The starting design was a nanobody (VHH) of 125 residues that sat against a largely helical face of its target, a DUF1871 family protein from Macrococcus. Every structure and outcome described here came from prediction, and none was measured. Residues are numbered sequentially along each chain, not by an antibody scheme.

Target sequence: MNAAFNIELYKLLADWNPMDFEDKTMADQEIYDCMDIIHQKKEREETIHDIQSVYQYAFDKAPAYDEVARILNQVEQLNQTCEI

Starting design: EVQLVESGGGLVQPGGSLRLSCAASGFDFRINELSWVRQAPGKGLEWVATIFPIRNKTYYVDSVKGRFTISRDNAKKSLYLQMNSLRAEDTAVYYCARVVRRRTDLGDTDVIAHRGQGTLVTVSS

The predicted pose of the binder on its target:
Amino acid sequence: MNAAFNIELYKLLADWNPMDFEDKTMADQEIYDCMDIIHQKKEREETIHDIQSVYQYAFDKAPAYDEVARILNQVEQLNQTCEI
Amino acid sequence: EVQLVESGGGLVQPGGSLRLSCAASGFDFRINELSWVRQAPGKGLEWVATIFPIRNKTYYVDSVKGRFTISRDNAKKSLYLQMNSLRAEDTAVYYCARVVRRRTDLGDTDVIAHRGQGTLVTVSS
Repeated sequence: MNAAFNIELYKLLADWNPMDFEDKTMADQEIYDCMDIIHQKKEREETIHDIQSVYQYAFDKAPAYDEVARILNQVEQLNQTCEI
Repeated sequence: EVQLVESGGGLVQPGGSLRLSCAASGFDFRINELSWVRQAPGKGLEWVATIFPIRNKTYYVDSVKGRFTISRDNAKKSLYLQMNSLRAEDTAVYYCARVVRRRTDLGDTDVIAHRGQGTLVTVSS
């Protein structure tokens, strides 16, 4: 596990803030759950649904499928940068 | 409009089996946590089984472990409870429920956001 990648992944997910909290730490548990999901490296569709389910349970609201897909594209860009 | 419609209840002898079904609509079935809860005559609600969207991980109250199996079919938007080795104490109205978190000062708890009308299971000789 790459510590630099995890720092940047946390920042990316916190900045994403799909529930639009004023205090972005309000979703820290959900951010860590999403990081775990991303690290499992399952199929993209399953990963998107799993991320949606984290927010659906926690807040009775989930980001749209396409919104999550866009975030995962940014995660992939980050992964390519940090793997070197 | 959220709808949860339970079916499959009935009268069965002790040791028998039943399979409950729940047809769901009006919400994104695949991403929601779903549960079976029951209410025995004169008693409050009891959480029976839960299935989580992530990995379909399951959880059971101790009294039904090894006898009941919760499952879901995302394509059919259906939740199931297979009940084997039924006992008189399993007699209850069984409800299908959509579950969300409530965060409190004392910690997180599960809350029923929606439930169906229920289906009656009677276990009697």

In the binder's CDR1, Arg30, Ile31, Asn32 and Glu33 lay along the target helix that carries His49 to Tyr57. In CDR2, Pro53 and Ile54 rested on the same helix, while Arg55 reached target Gln40. CDR3 met target Tyr57 and Ala58 and formed salt bridges, from Arg98 to target Asp60 and from Arg101 and Arg103 to target Glu30. All substitutions were in the binder, and each mutant was built on and compared with the running best, initially this design.

The first mutant, with serine in place of Asn32, glycine in place of Arg55 and glutamate in place of Asp110, was predicted to be very harmful. The original residues had touched target Gln56, Gln40 and Tyr57, respectively. No reliable complex emerged, so the damage could not be traced to any one of them.

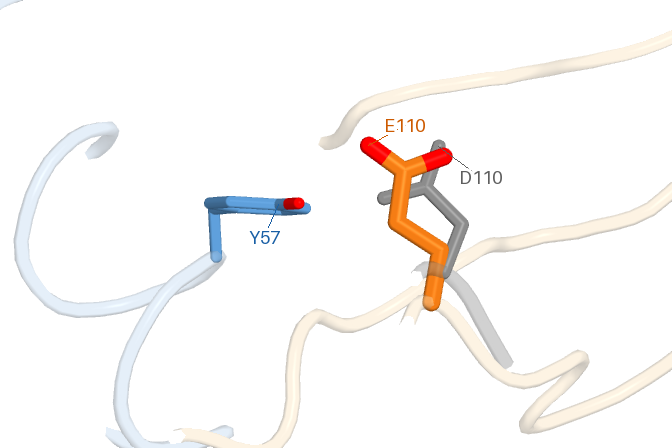
Glutamate (orange) in place of Asp110 (gray), overlaid on the earlier pose beside target Tyr57 (blue). Here and below, any dashes link polar atoms that lie close in one sampled model; the description keeps to bonds found in a majority of the models.

Valine in place of Ile31, with lysine in place of both Arg55 and Arg98, was also predicted to do great harm. Ile31 had nestled among target His49, Gln52, Ser53 and Gln56, and Arg98 had paired with target Asp60. Although each substitution was chemically conservative, together they left the binder without a credible placement.

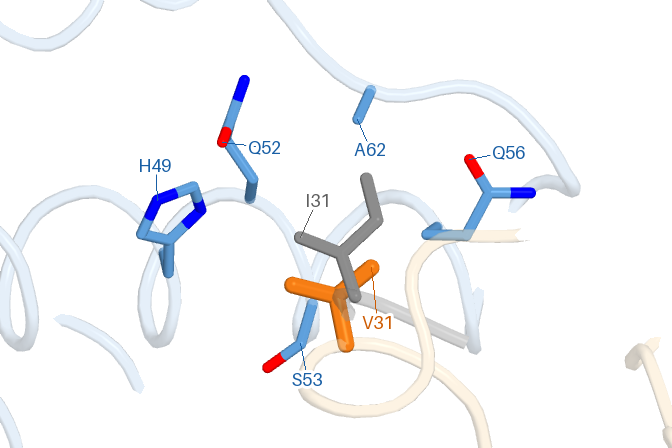
Valine in place of Ile31, with target His49, Gln52, Ser53 and Gln56.

Asparagine in place of Arg55 was predicted to be very helpful. The arginine had hydrogen-bonded to target Gln40, but held its positive charge close to that of target Lys42. The neutral amide hydrogen-bonded to Lys42 itself, so the gain probably came from exchanging a repulsion for a favorable contact. This mutant became the running best.

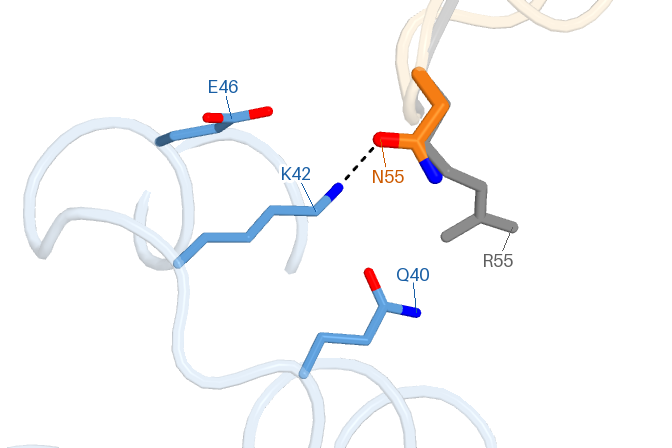
Asparagine in place of Arg55, with target Gln40, Lys42 and Glu46.

Tyrosine in place of Ile31 was predicted to be severely harmful. The model no longer settled on a binding mode. A large aromatic ring may not fit where isoleucine had lain against target His49, Gln52, Ser53 and Gln56.

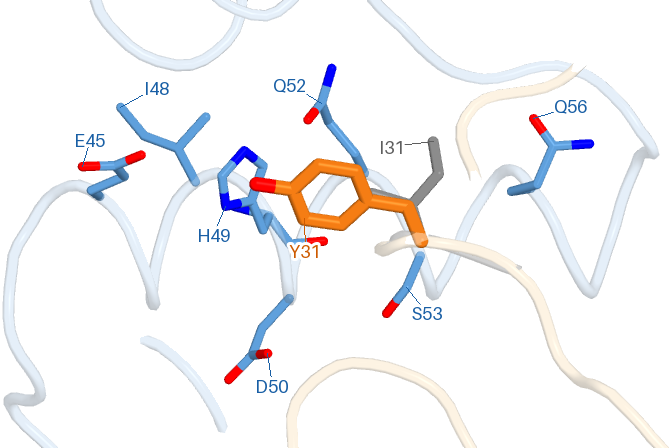
Tyrosine in place of Ile31, overlaid on the earlier pose near target His49, Gln52, Ser53 and Gln56.

Proline in place of Asp110 was predicted to be harmless, though no improvement, and was not kept. The aspartate had leaned on target Tyr57 and hydrogen-bonded to it, whereas proline only grazed it, suggesting that those contacts were dispensable.

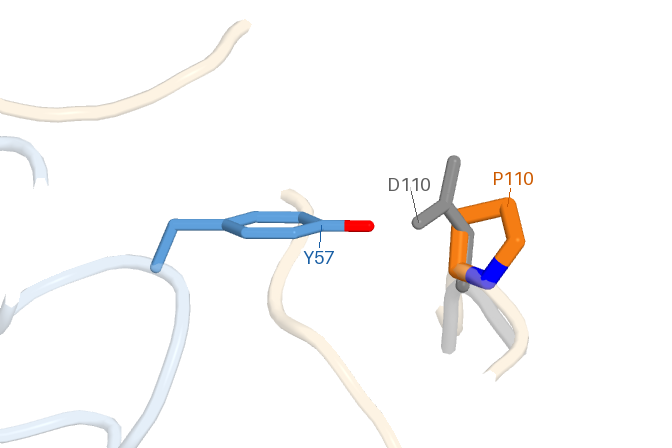
Proline in place of Asp110, beside target Tyr57.

Great harm was predicted for aspartate in place of Arg30, arginine in place of Asn55 and isoleucine in place of Asp110. These removed the hydrogen-bond partners of target His49, Lys42 and Tyr57, and no dependable pose remained. Restoring a positive charge near Lys42 probably contributed, since it reversed the earlier helpful substitution.

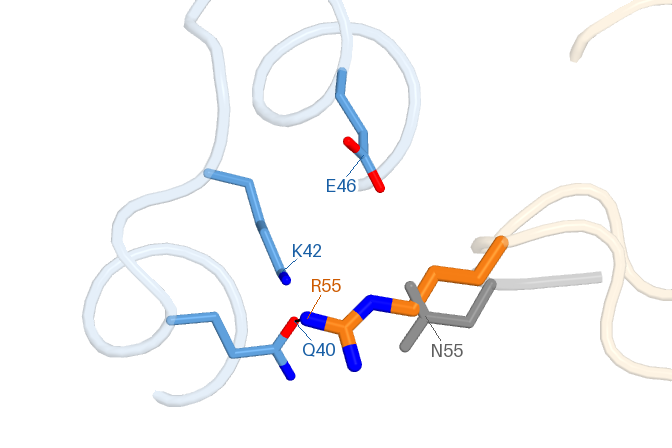
Arginine in place of Asn55, with target Gln40, Lys42 and Glu46.

The next mutant combined tyrosine in place of Asn55, methionine in place of Val100 and aspartate in place of Arg101, a set predicted to be very harmful. Arg101 had formed a salt bridge with target Glu30 and gripped target Tyr57 and Ala58. An aspartate there might repel Glu30, but the complex was too uncertain to show it.

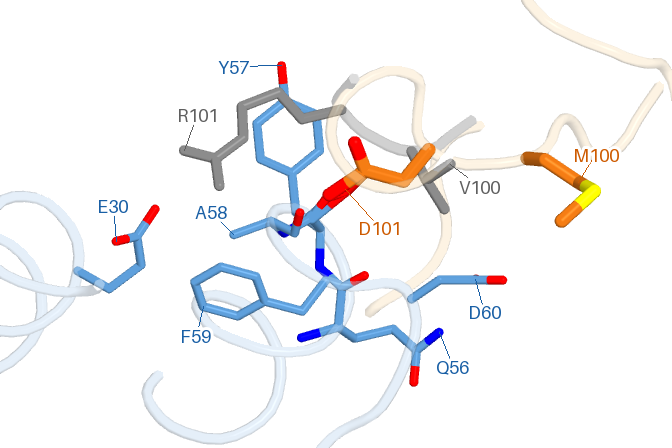
Aspartate in place of Arg101 and methionine in place of Val100, with target Glu30, Tyr57, Ala58 and Asp60.

Serine in place of Asn32, arginine in place of Lys57 and isoleucine in place of Val100 were together predicted to be harmful. Serine nearly lost the contact that asparagine had made with target Gln56. Isoleucine still lay against target Asp60, and binder position 57 had no lasting contact either way, which made the serine the likeliest cause.

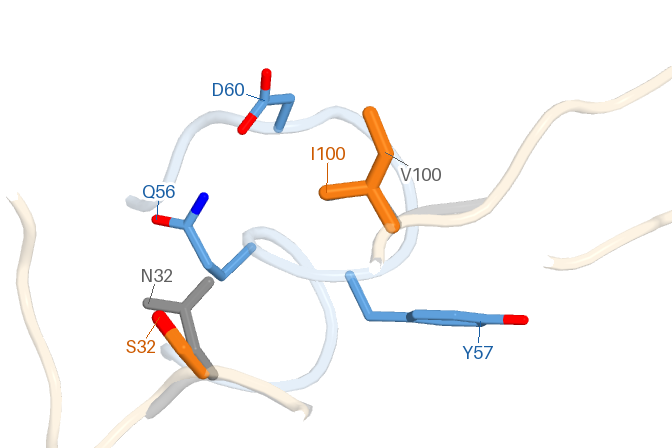
Isoleucine in place of Val100 and serine in place of Asn32, with target Gln56, Tyr57 and Asp60.

On its own, isoleucine in place of Val100 was predicted to be harmless, and the running best stood. Both branched side chains rested on target Asp60. This supported the inference that the preceding loss involved the other substitutions.

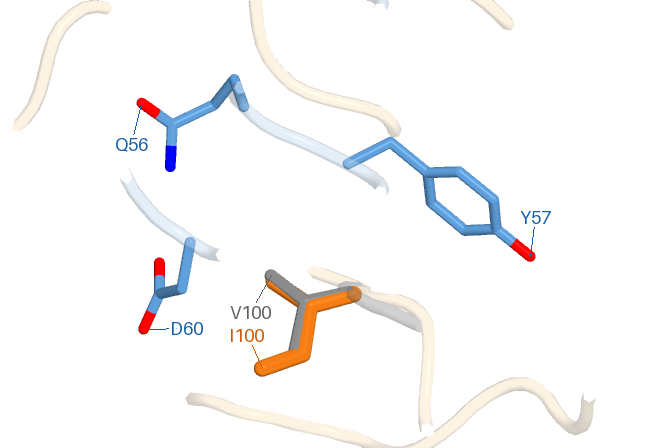
Isoleucine in place of Val100, with target Gln56, Tyr57 and Asp60.

Alanine in place of Asp105 was likewise predicted to be neutral and was not retained. Neither residue engaged the target consistently, so there was apparently little at this position to gain or lose.

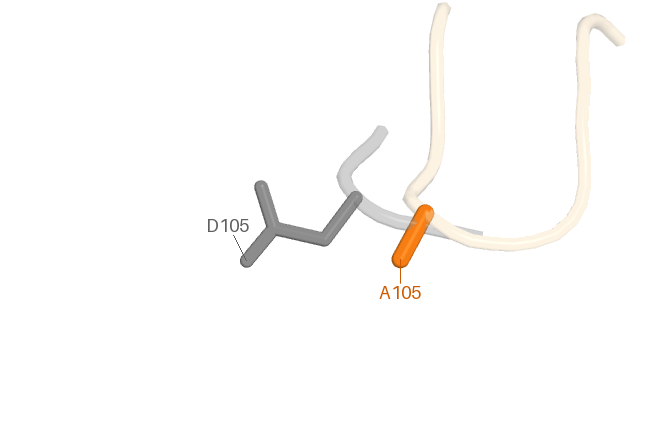
Alanine in place of Asp105, with no target residue near enough to draw.

A mutant with glutamate in place of Arg30, aspartate in place of Asn32 and alanine in place of Val99 was predicted to be highly harmful. Arg30 and Asn32 had contacted target His49 and Gln56, while Val99 only brushed target Tyr57. Added negative charge may suit this surface poorly, given target Glu46 and Asp50 nearby, although no trustworthy pose was available to check.

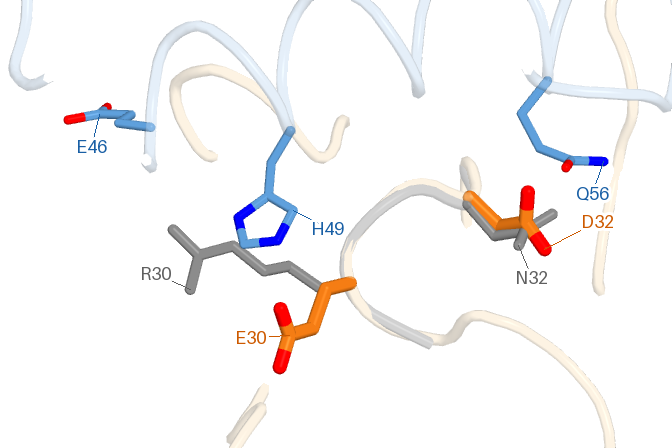
Glutamate in place of Arg30 and aspartate in place of Asn32, overlaid on the earlier pose near target Glu46, His49 and Gln56.

Alanine in place of Glu33, lysine in place of Arg101 and proline in place of Asp110 were jointly predicted to be helpful, and all three entered the running best. Alanine still lay against target Tyr57, which proline scarcely reached. Lysine kept the backbone hydrogen bond and packing with Tyr57 but gave up arginine's contacts with target Glu30 and Ala58.

Elsewhere, binder Phe52 gained contact with target Tyr57, and binder Arg102 gained a backbone hydrogen bond to target Ala58 and a salt bridge to target Asp60. In this complex, binder Arg103 engaged target Met26, Glu30 and Ala58, binder Thr104 rested on target Phe21 and Phe59, and binder Arg30 paired with target Asp50. The benefit may have come from this resettling of the loops, but no single substitution could be credited.

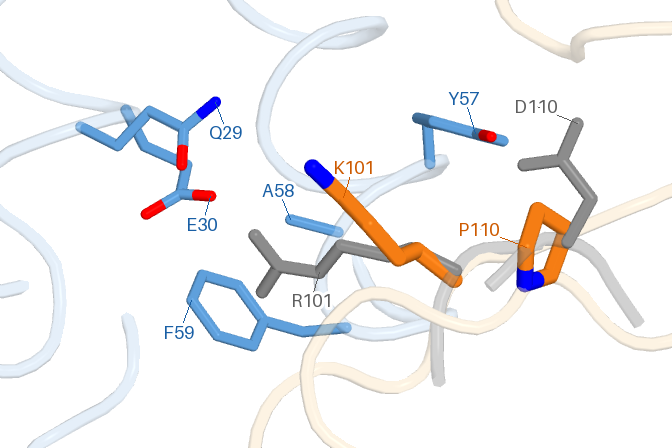
Lysine in place of Arg101 and proline in place of Asp110, with target Glu30, Tyr57 and Ala58.

Aspartate in place of Asn55, isoleucine in place of Arg103 and serine in place of Ala113 were predicted to be very harmful in combination. The binder could not be placed with confidence. Isoleucine cannot reproduce arginine's salt bridge to target Glu30, a plausible cost, but the partner of target Lys42 had changed too. Ala113 had only skimmed target Asp60.

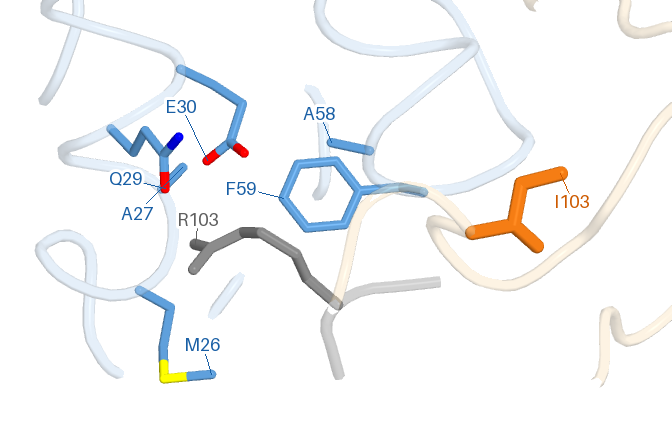
Isoleucine in place of Arg103, overlaid on the earlier pose near target Met26, Glu30 and Ala58.

Harm was also predicted for leucine in place of Arg30, methionine in place of Ile31 and lysine in place of Arg102. Leucine stayed on target His49 without the salt bridge to target Asp50, methionine lost His49, and the new lysine held neither target Ala58 nor Asp60. Binder Lys101 picked up target Glu30 and Ala58, apparently too little to compensate, especially as binder Arg103 and Thr104 also shed contacts.

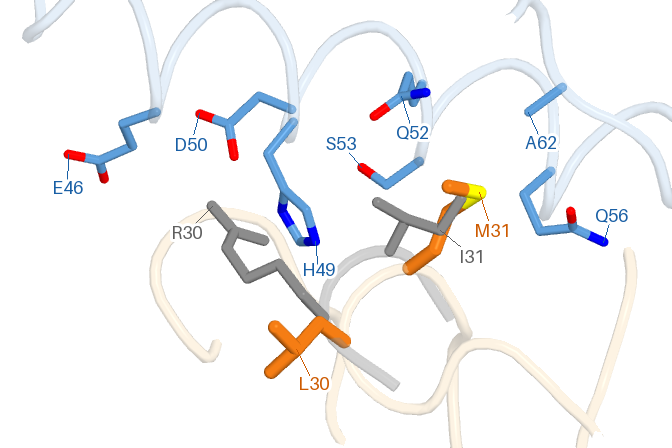
Methionine in place of Ile31 and leucine in place of Arg30, with target His49, Asp50, Gln52, Ser53 and Gln56.

Threonine in place of Arg30, glutamine in place of Asn55 and tyrosine in place of Val99 were predicted to be strongly harmful. Threonine lost target His49 and Asp50, and glutamine, just one methylene longer than asparagine, failed to keep the hydrogen bond to target Lys42. Binder Thr104 also left target Phe21 and Phe59. These losses seemed to outweigh the gains, which included the tyrosine settling against target Tyr57.

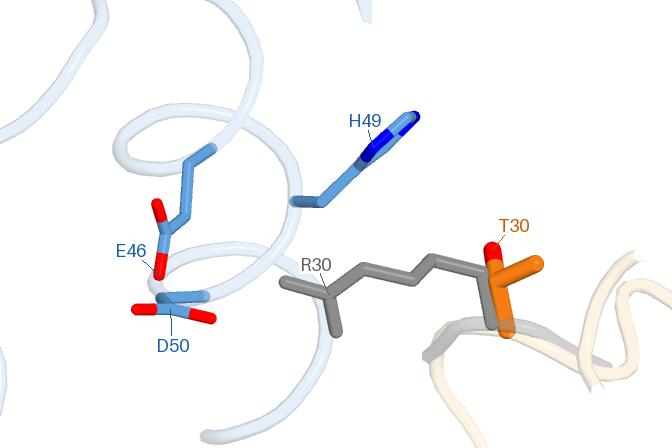
Threonine in place of Arg30, with target Glu46, His49 and Asp50.

With histidine in place of Arg30, glutamate in place of Asn55 and phenylalanine in place of Lys101, the predicted effect was again very harmful. The partners of target Asp50, Lys42 and Tyr57 all changed, and no convincing complex formed. The shift toward negative charge may have mattered, but the individual effects could not be separated.

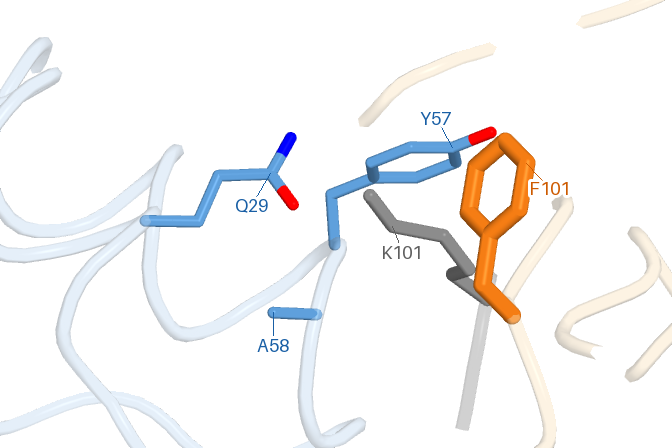
Phenylalanine in place of Lys101, overlaid on the earlier pose near target Gln29, Tyr57 and Ala58.

Tyrosine in place of Asn55, methionine in place of Val99 and leucine in place of Arg102 were predicted to be harmful. Tyrosine lay against target Gln40 and Lys42 without the hydrogen bond, and methionine, like valine, hardly met target Tyr57. Leucine kept the backbone bond to target Ala58 but traded the salt bridge with target Asp60 for contact with target Phe59, while binder Thr104 lost both target phenylalanines. New packing seemed a poor replacement for the polar pairings.

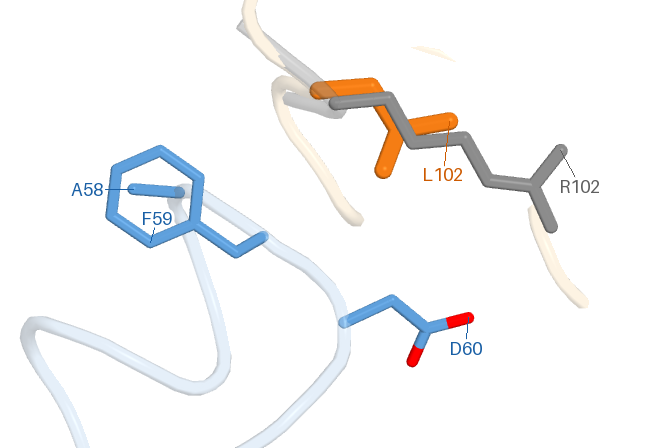
Leucine in place of Arg102, with target Ala58, Phe59 and Asp60.

Glutamate in place of Arg98 was by itself predicted to be harmful. The salt bridge to target Asp60 gave way to two neighboring negative charges, so lost attraction and new repulsion were the likely explanation.

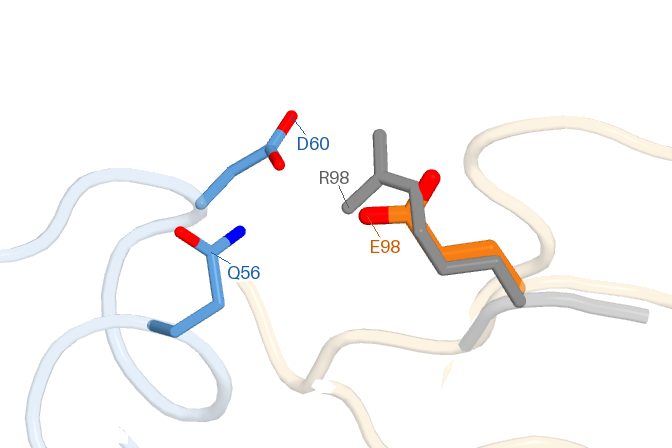
Glutamate in place of Arg98, with target Gln56 and Asp60.

Aspartate in place of Asn32, leucine in place of Phe52 and threonine in place of Val100 were predicted to do severe harm. Each kept its predecessor's partner, target Gln56, Tyr57 and Asp60 respectively, so the local contacts did not explain the result. The effect may have been indirect, as binder Arg102 lost its salt bridge to Asp60 and binder Thr104 left target Phe21 and Phe59.

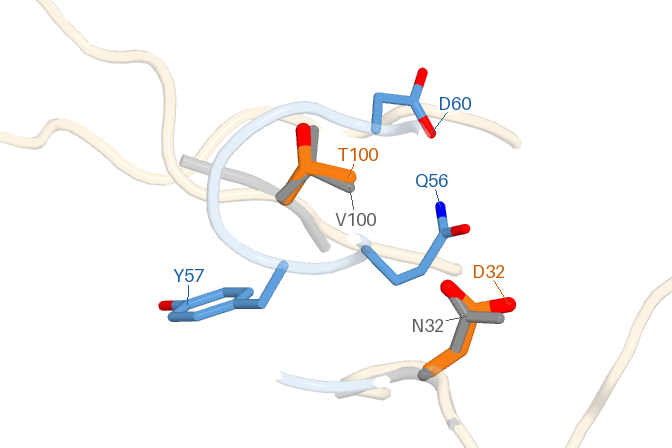
Threonine in place of Val100 and aspartate in place of Asn32, with target Gln56, Tyr57 and Asp60.

The best design overall carried alanine in place of Glu33, asparagine in place of Arg55, lysine in place of Arg101 and proline in place of Asp110. It was predicted to be far better than the starting design, with a confidently modelled interface.

Final design: EVQLVESGGGLVQPGGSLRLSCAASGFDFRINALSWVRQAPGKGLEWVATIFPINNKTYYVDSVKGRFTISRDNAKKSLYLQMNSLRAEDTAVYYCARVVKRRTDLGDTPVIAHRGQGTLVTVSS

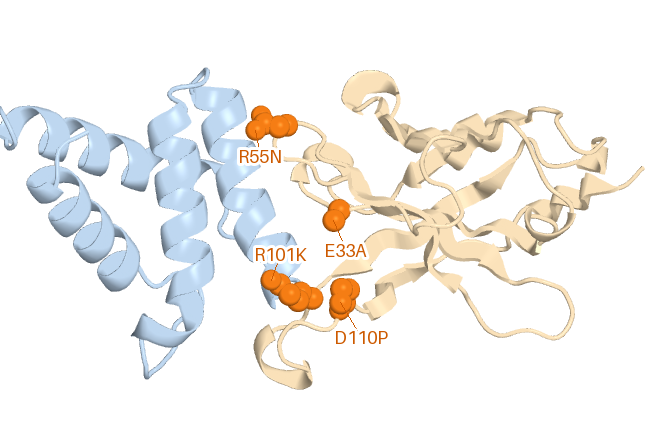
The final complex, with the target pale blue, the binder pale orange and the substituted side chains as orange spheres.

The predictions favored a binder that met the target's acidic residues with arginines: Arg98 and Arg102 for target Asp60, Arg103 for target Glu30 and Arg30 for target Asp50, although only Arg98 was tested alone. Beside target Lys42 they preferred a short, neutral hydrogen-bonding residue, Asn55. Along the helix they favored Ile31 and Asn32, with Ala33, Phe52 and Lys101 around target Tyr57 and the CDR3 backbone bonded to target Tyr57 and Ala58. Binder positions 100, 105 and 110 tolerated isoleucine, alanine and proline, respectively. The clearest things to avoid were a bulky ring at binder position 31 and like charges facing target Lys42 or Asp60, while the combined mutants argued more tentatively against adding acidic residues to CDR1 or giving up salt bridges for hydrophobic contact.